The starting design is a nanobody (VHH) modelled against a bacterial transcriptional regulator of the XRE family. Every structure and outcome here comes from computation, with no binding experiment behind it. Residues are numbered sequentially along each chain, not by an antibody scheme.

Target: MDNINLKFGKKLRQLRTERNMTQEELAEKSGIDYKYLQKLEGQSPSSPTLSTLEKLAVGLDITIIQLLSDIQ

Starting design: QVKLQQSGGGLVQPGGSLRLSCAASESLNDRSLLGWYRQAPGNQRELVATILSESNIDYADSVKGRFTISRDNAKNTVYLQMNNLEPGDTAVYYCNLLKLSSTTGISPYWGQGTQVTVSS

The two are predicted to dock like this:
């Protein structure tokens, strides 16, 4: 069962690991809760809101388009 | 439920041009991430271009300088202008919408696909 939240979680993990960042480091740089970030990359992810997407983009030093590009 | 109705495409000789269109059944806004993907026989689907705004556009390296993505929010339509087409551009092209919400997150929608064939 593929859903967009699982696809986003995979993309998020890829972008984070390419930059040699732990989940805790990305959570801190993004200003989001560490347990929430774990959930986004986990097996039952919640759907990220626009505010969360904007924060993650800042933490990764990329744009929203780069964060969401090619997740399907 | 948003519907994406694609049009355009067809058969063209190398060096030719085509314009793909994709009309959404609902209003588009600055939280509508629109894009084009393509899939050739025997290949995985790949990103071609995405647009959030005129200043927020991303292109695959293979199409930069030849393809232009644009949108007309008044017409609820996203376009792909394809110039200087090559045989390697032959694929089914799919329109994609990601609706970004402050409350419900990401909602994806796909068009039905449009064949583009570049053949001498």
């Amino acid at each position: 069962m593929d859903n967009i939240n699982l696809k986003f979680g995979k993309k998020l993990r890829q972008l984070r690991t390419e930059r040699n960042m732990t989940q805790e480091e990305l959570a801190e740089k993004s200003g989001i809760d560490y347990k929430y970030l774990q959930k986004l990359e986990g097996q039952s992810p919640s759907s990220p809101t626009l505010s969360t997407l904007e924060k993650l983009a800042v933490g990764l030093d990329i744009t929203i388009i780069q964060l969401l590009s090619d997740i399907q | 439920q948003v519907k994406l109705q694609q049009s355009g495409g067809g058969l063209v000789q190398p060096g030719g041009s085509l314009r793909l269109s994709c009309a959404a059944s609902e209003s588009l806004n600055d939280r509508s991430l629109l894009g084009w993907y393509r899939q050739a026989p025997g290949n995985q689907r790949e990103l071609v271009a995405t647009i959030l705004s005129e200043s927020n556009i991303d292109y695959a390296d293979s199409v930069k300088g030849r393809f232009t993505i644009s949108r007309d929010n008044a017409k609820n339509t996203v376009y792909l202008q394809m110039n200087n087409l090559e045989p390697g551009d032959t694929a089914v092209y799919y329109c994609n919408l990601l609706k970004l919400s402050s409350t419900t997150g990401i909602s994806p929608y796909w068009g039905q696909g449009t064949q583009v064939t570049v053949s001498s």

The binder's CDR3 lies across a largely hydrophobic surface. Its L98 rests on target I71, L100 on target L50 and L68, I106 on target F8, P48 and L53, and P108 on target I4. The backbones of binder S101 and I106 hydrogen bond to target L50 and S47, respectively. From CDR1 and CDR2, L33, L52 and D58 gather around target I65, while R31 leans on target L50. Near the target's C terminus, binder Y37 and L47 meet D70, and binder N96 and W110 hydrogen bond to Q72.

The first variant carries N96S, and according to the prediction it binds far worse than the starting design. N96 in CDR3 hydrogen bonds to target Q72, and the shorter serine may be unable to reach that partner. The variant has no reliable modelled placement, so this is an inference from the old contact alone.

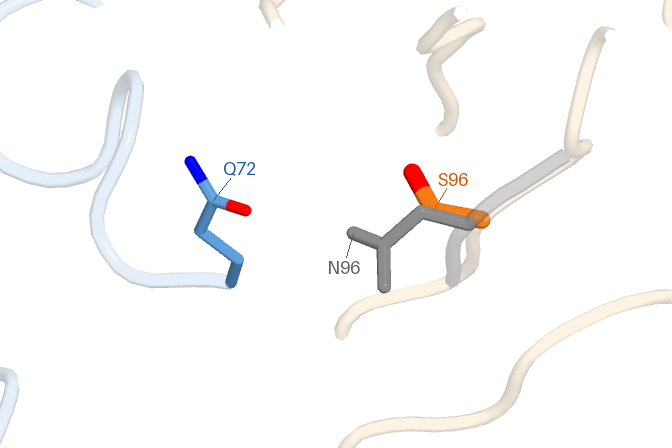
Binder N96S beside target Q72, with the old side chain in gray, the new one in orange and target residues in blue. These views use one predicted model apiece and draw its polar contacts as dashes; the text follows the consensus of the predictions, so the two can differ.

L98V with S102P, both in CDR3, is a probable impairment, and a large one. Binder L98 sits against target I71, while S102 only grazes target T49 and L50. Valine shortens the hydrophobic reach, and proline restricts the backbone right beside the S101 hydrogen bond. Either could matter, but the new complex is too uncertain to tell.

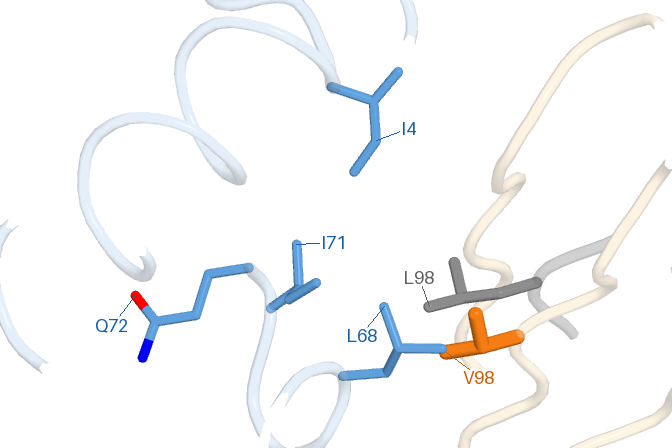
The L98V replacement with target I4, L68, I71 and Q72.

What L98S does, basically, is sharply reduce predicted binding. Again there is no dependable pose, but this time the change is confined to one position. A small polar serine replaces the leucine that covered target I71, which suggests that this patch needs a sizeable nonpolar partner.

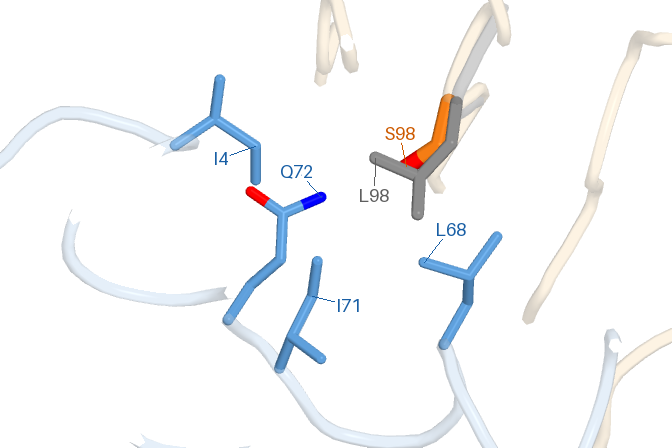
L98S, overlaid on the earlier design's pose, with target I4, L68, I71 and Q72.

Honestly, the L52Y and G105A variant looks like a big step backward in the model. L52 in CDR2 contacts target I65, and G105 in CDR3 skims target S47, P48 and T49. Tyrosine may be too bulky, or alanine may crowd a turn that relies on glycine's flexibility. With no convincing placement for the variant, the two effects cannot be separated.

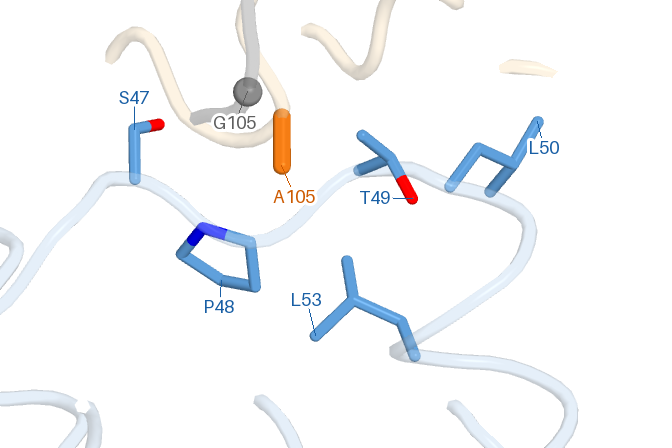
G105A near target S47, P48, T49, L50 and L53.

I51M with D58E, both in CDR2, gives a better predicted binder. Position 51 hardly meets target I65 before or after. At 58, glutamate keeps the contact with I65 and adds a hydrogen bond to target S69, plausibly because its extra methylene extends the carboxylate's reach. Elsewhere, binder L98 picks up target I4 and binder I106 loses target L53. The new hydrogen bond is an attractive explanation, although this variant does not isolate it. Both replacements are carried forward.

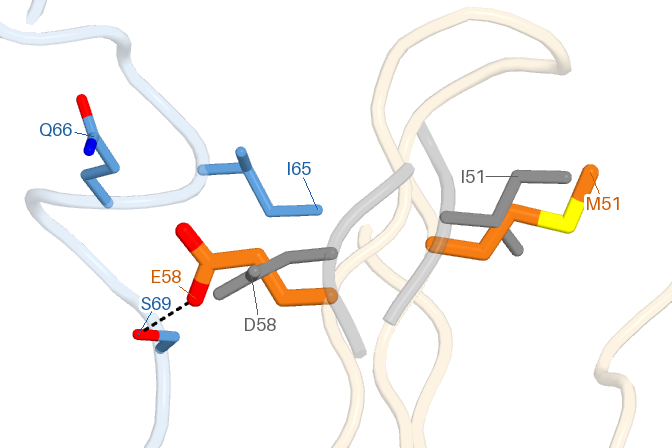
D58E and I51M with target I65, Q66 and S69.

I57N with L100V is predicted to bind far worse than the best design so far. I57 in CDR2 is only at the fringe of target I65, whereas L100 in CDR3 spans target L50 and L68. A shorter, beta-branched valine might fail to bridge those two leucines. That is tentative, since two residues change and no trustworthy complex emerges.

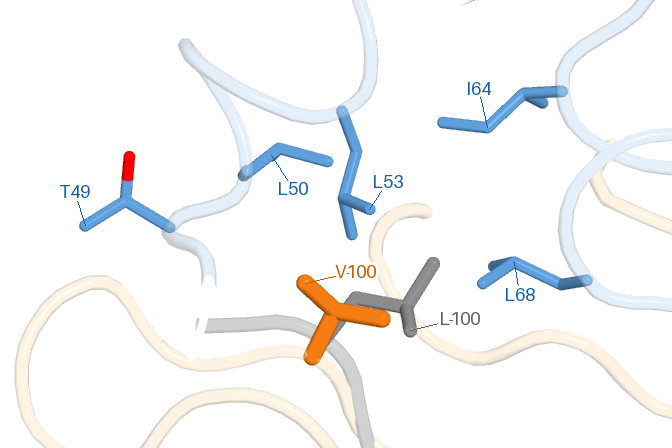
L100V with target T49, L50, L53, I64 and L68.

S101L is a probable impairment of considerable size. Binder S101 makes a backbone-to-backbone hydrogen bond with target L50; with leucine that bond is gone, and the residue merely brushes target T49 and L50. A side chain can influence a backbone contact by changing the shape its loop prefers, and that may be happening here.

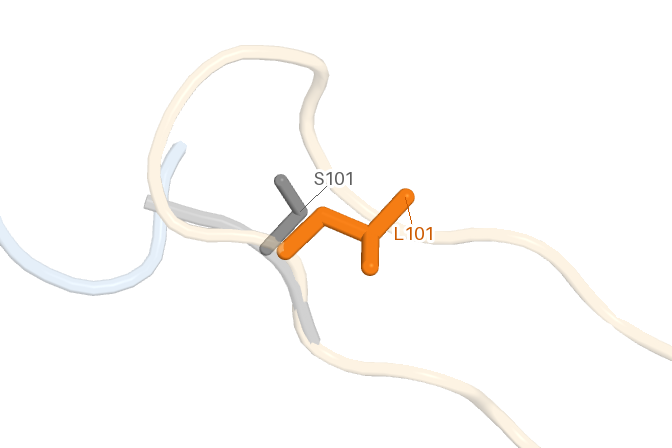
S101L, with no target residue near enough to be drawn.

L52N cuts predicted binding steeply. In the best design so far, binder L52 has only marginal contact with target I64 and I65, so the contacts hardly account for so large a loss, and the variant cannot be placed with confidence. Perhaps leucine shields this hydrophobic edge or supports CDR2 in a way that polar asparagine cannot.

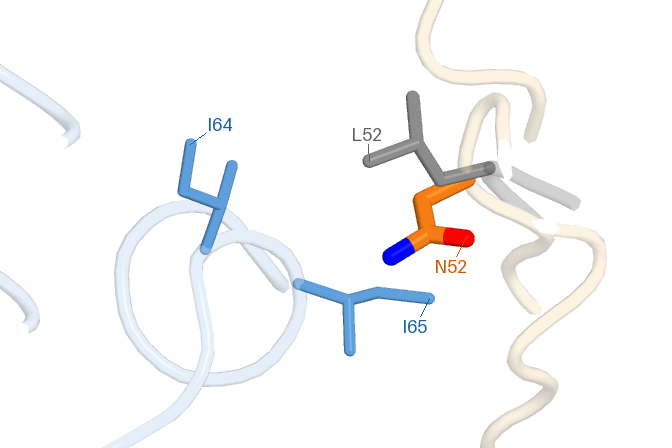
L52N, overlaid on the earlier design's pose, beside target I64 and I65.

S101T looks like a long step backward in the prediction. Threonine retains the backbone hydrogen bond to target L50, while over in CDR2, binder E58 loses its bond to target S69. Keeping the local bond is evidently not enough. Together with the leucine result, this suggests that position 101 tolerates little extra bulk, though the contacts do not show why.

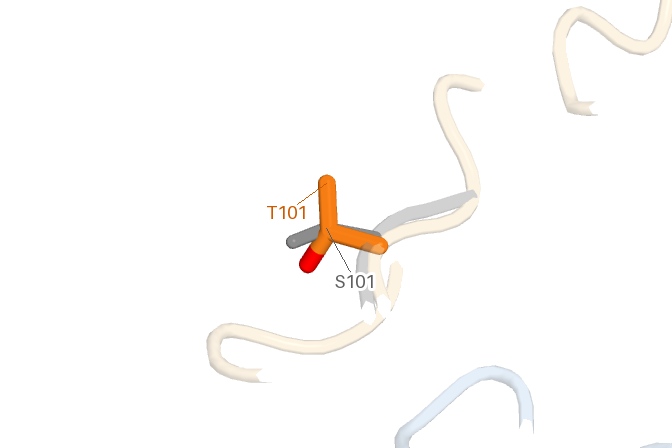
S101T, with no target residue within drawing distance.

N56D outperforms the best design so far in the model and is carried forward. This CDR2 residue lies against target I65 as either asparagine or aspartate, and the only contact change is that binder E58 stops touching I65. The contacts do not explain the gain. Since the replacement adds a negative charge with almost no change in shape, electrostatics or a shift in loop preference are possibilities.

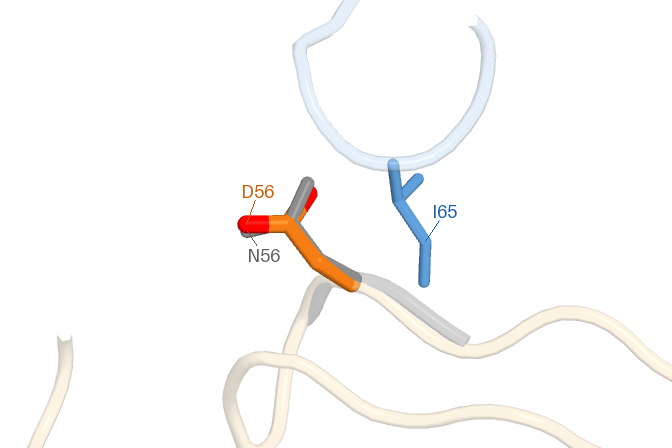
N56D next to target I65.

L52F with P108M makes a much worse predicted binder. Binder F52 reaches target I65 as well as I64, and M108 in CDR3 reaches target I71 as well as I4. Binder Y37 gains packing and a hydrogen bond at target D70, and E58 returns to target I65. However, the hydrogen bonds from binder E58 to target S69 and from binder N96 to target Q72 both disappear. The larger side chains may shift the interface, or the loop may miss proline's rigidity. More contact need not mean a better fit.

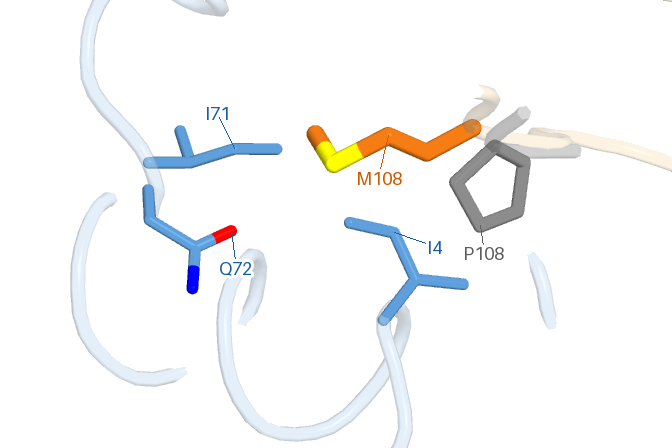
P108M with target I4, I71 and Q72.

According to the prediction, G105D binds far worse than the best design so far. The glycine passes lightly over target S47, P48 and T49, and the aspartate variant has no reliable pose. Both variants that put a side chain here fare badly, although alanine came with another replacement. A reasonable inference is that CDR3 needs glycine's small size or backbone freedom beside this target loop.

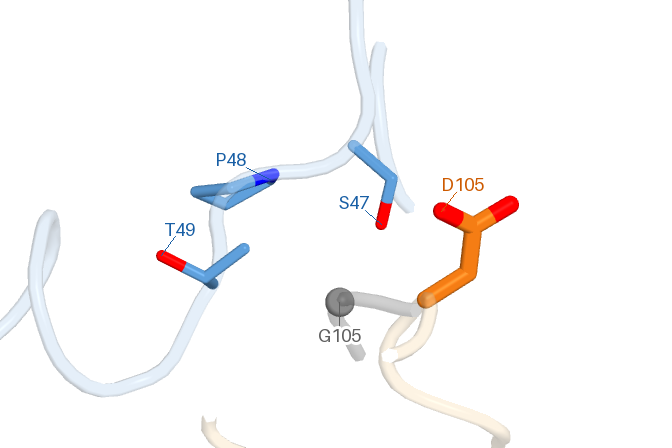
G105D alongside target S47, P48 and T49.

E58D with P108K is a probable impairment, again a large one. Back as aspartate, binder position 58 touches target I65 but loses the hydrogen bond to S69. K108 gives up proline's contact with target I4, forms a salt bridge with target D2 and touches Q72, but also sits near the positive target K7. Binder L98 moves from target I4 and L68 to I71, and binder Y37 and N96 add contacts with Q72. The salt bridge apparently cannot offset the rest, though neither replacement can be blamed alone.

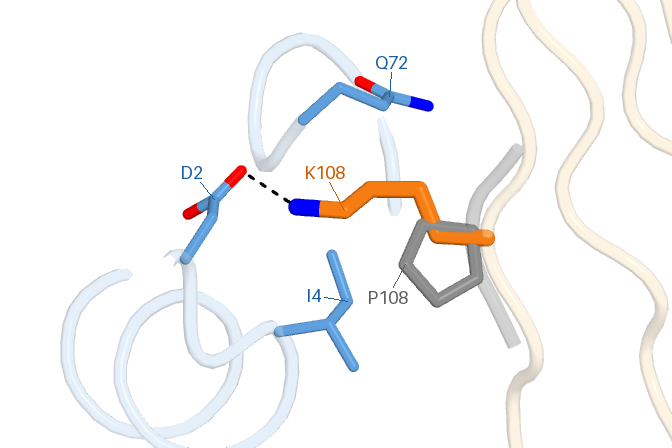
P108K with target D2, I4 and Q72.

What N96S does, tried now on the design carrying M51, D56 and E58, is boost predicted binding, and it is kept. Serine gives up the direct hydrogen bond to target Q72 and scarcely touches it. In exchange, binder Y37 bonds to the backbone of Q72, and the backbone of binder L97 bonds to Q72 too. Binder E58 regains target I65, while I106 loses target F8.

This same replacement was very damaging in the starting design. One reading is that the revised CDR2 holds the binder well enough for the target's terminal residue to settle among new partners, whereas earlier the N96 bond could not be spared.

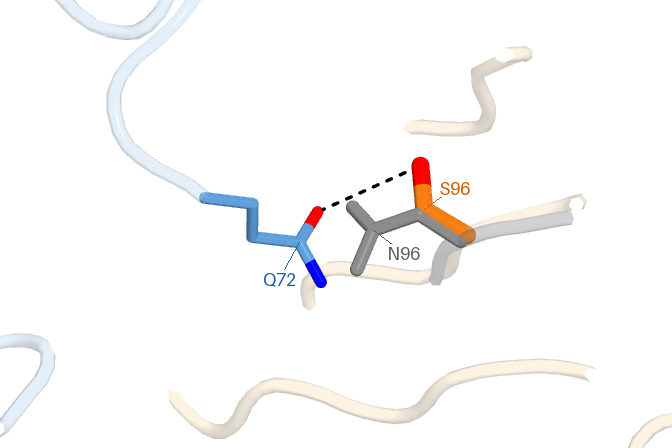
N96S in the later design, beside target Q72.

Honestly, I57E looks like a wash in the model, and it is not kept. Isoleucine and glutamate both only graze target I65, and binder I106 recovers target F8 with no clear benefit. Tolerance of such a different side chain suggests that position 57 contributes little. It also points toward L100V as the trouble in the earlier pair, without proving it.

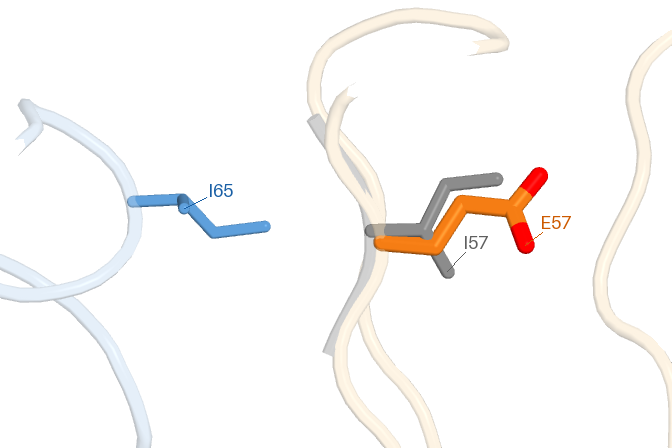
I57E near target I65.

M51I with S96N, restoring two starting residues, underperforms the best design so far in the prediction. Position 51 stays at the margin of target I65, and the returning asparagine does not recover its hydrogen bond to target Q72. Meanwhile, Q72 loses its bonds with binder Y37 and L97 and its contact with binder P108. This fits the idea that serine leaves room for that arrangement, although a contribution from M51 cannot be excluded.

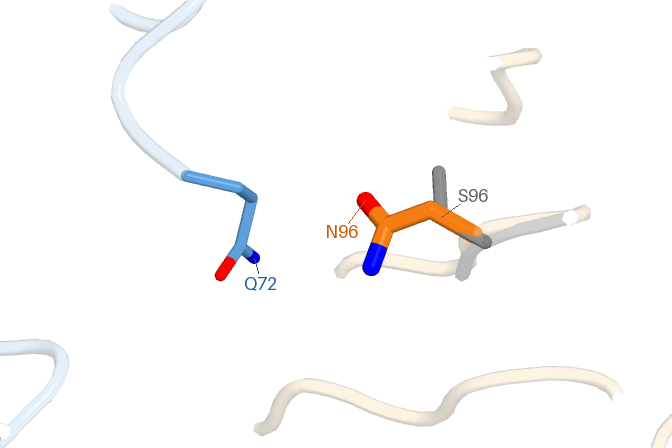
S96N beside target Q72.

R31L brings no real change in predicted binding and is not carried forward. Either side chain at this CDR1 position rests on target L50, and binder E58 loses its contact with target I65. Arginine's aliphatic stem probably offers much the same surface as leucine, so its charge seems dispensable here.

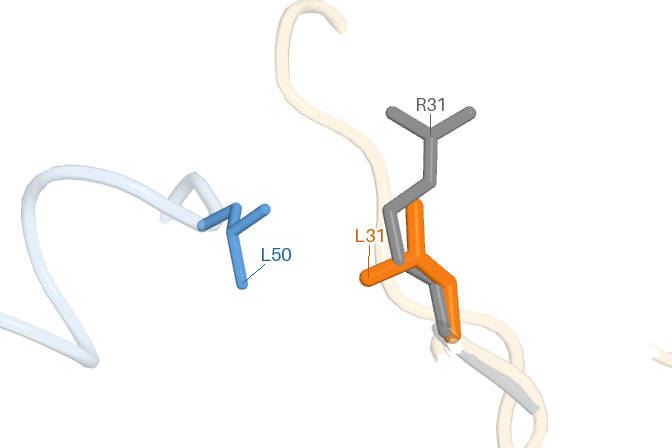
R31L next to target L50.

The best design overall carries I51M, N56D, D58E and N96S. It is predicted to bind far better than the starting design, with a confidently modelled interface.

Final design: QVKLQQSGGGLVQPGGSLRLSCAASESLNDRSLLGWYRQAPGNQRELVATMLSESDIEYADSVKGRFTISRDNAKNTVYLQMNNLEPGDTAVYYCSLLKLSSTTGISPYWGQGTQVTVSS

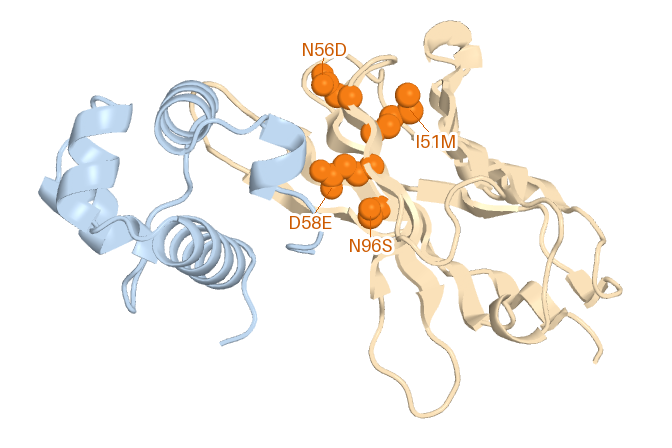
The final complex, with the target in pale blue, the binder in pale orange and the side chains that differ from the start as orange spheres.

The predictions favor a binder whose CDR3 covers this target's hydrophobic surface with nonpolar side chains: L98 against target I4, L68 and I71, L100 against target L50 and L68, and I106 and P108 around target I4. They also favor keeping the small S101 and G105, where the loop runs along target S47 to L50 and makes backbone hydrogen bonds.

In CDR2, the preferred combination has leucine at 52 beside target I64, aspartate at 56 beside target I65, and glutamate at 58 reaching target S69, with M51 included but never tested alone. With that combination in place, serine is favored at binder position 96, where target Q72 is held by binder Y37 and the backbones of L97 and Y109. Binder positions 31 and 57 each accept a very different side chain.

The changes to avoid, by these predictions, are a small polar residue at 98, asparagine at 52, and added bulk at 101 or 105. Shortening L100, replacing P108 and putting an aromatic residue at 52 are also suspect, though each appears only alongside another replacement.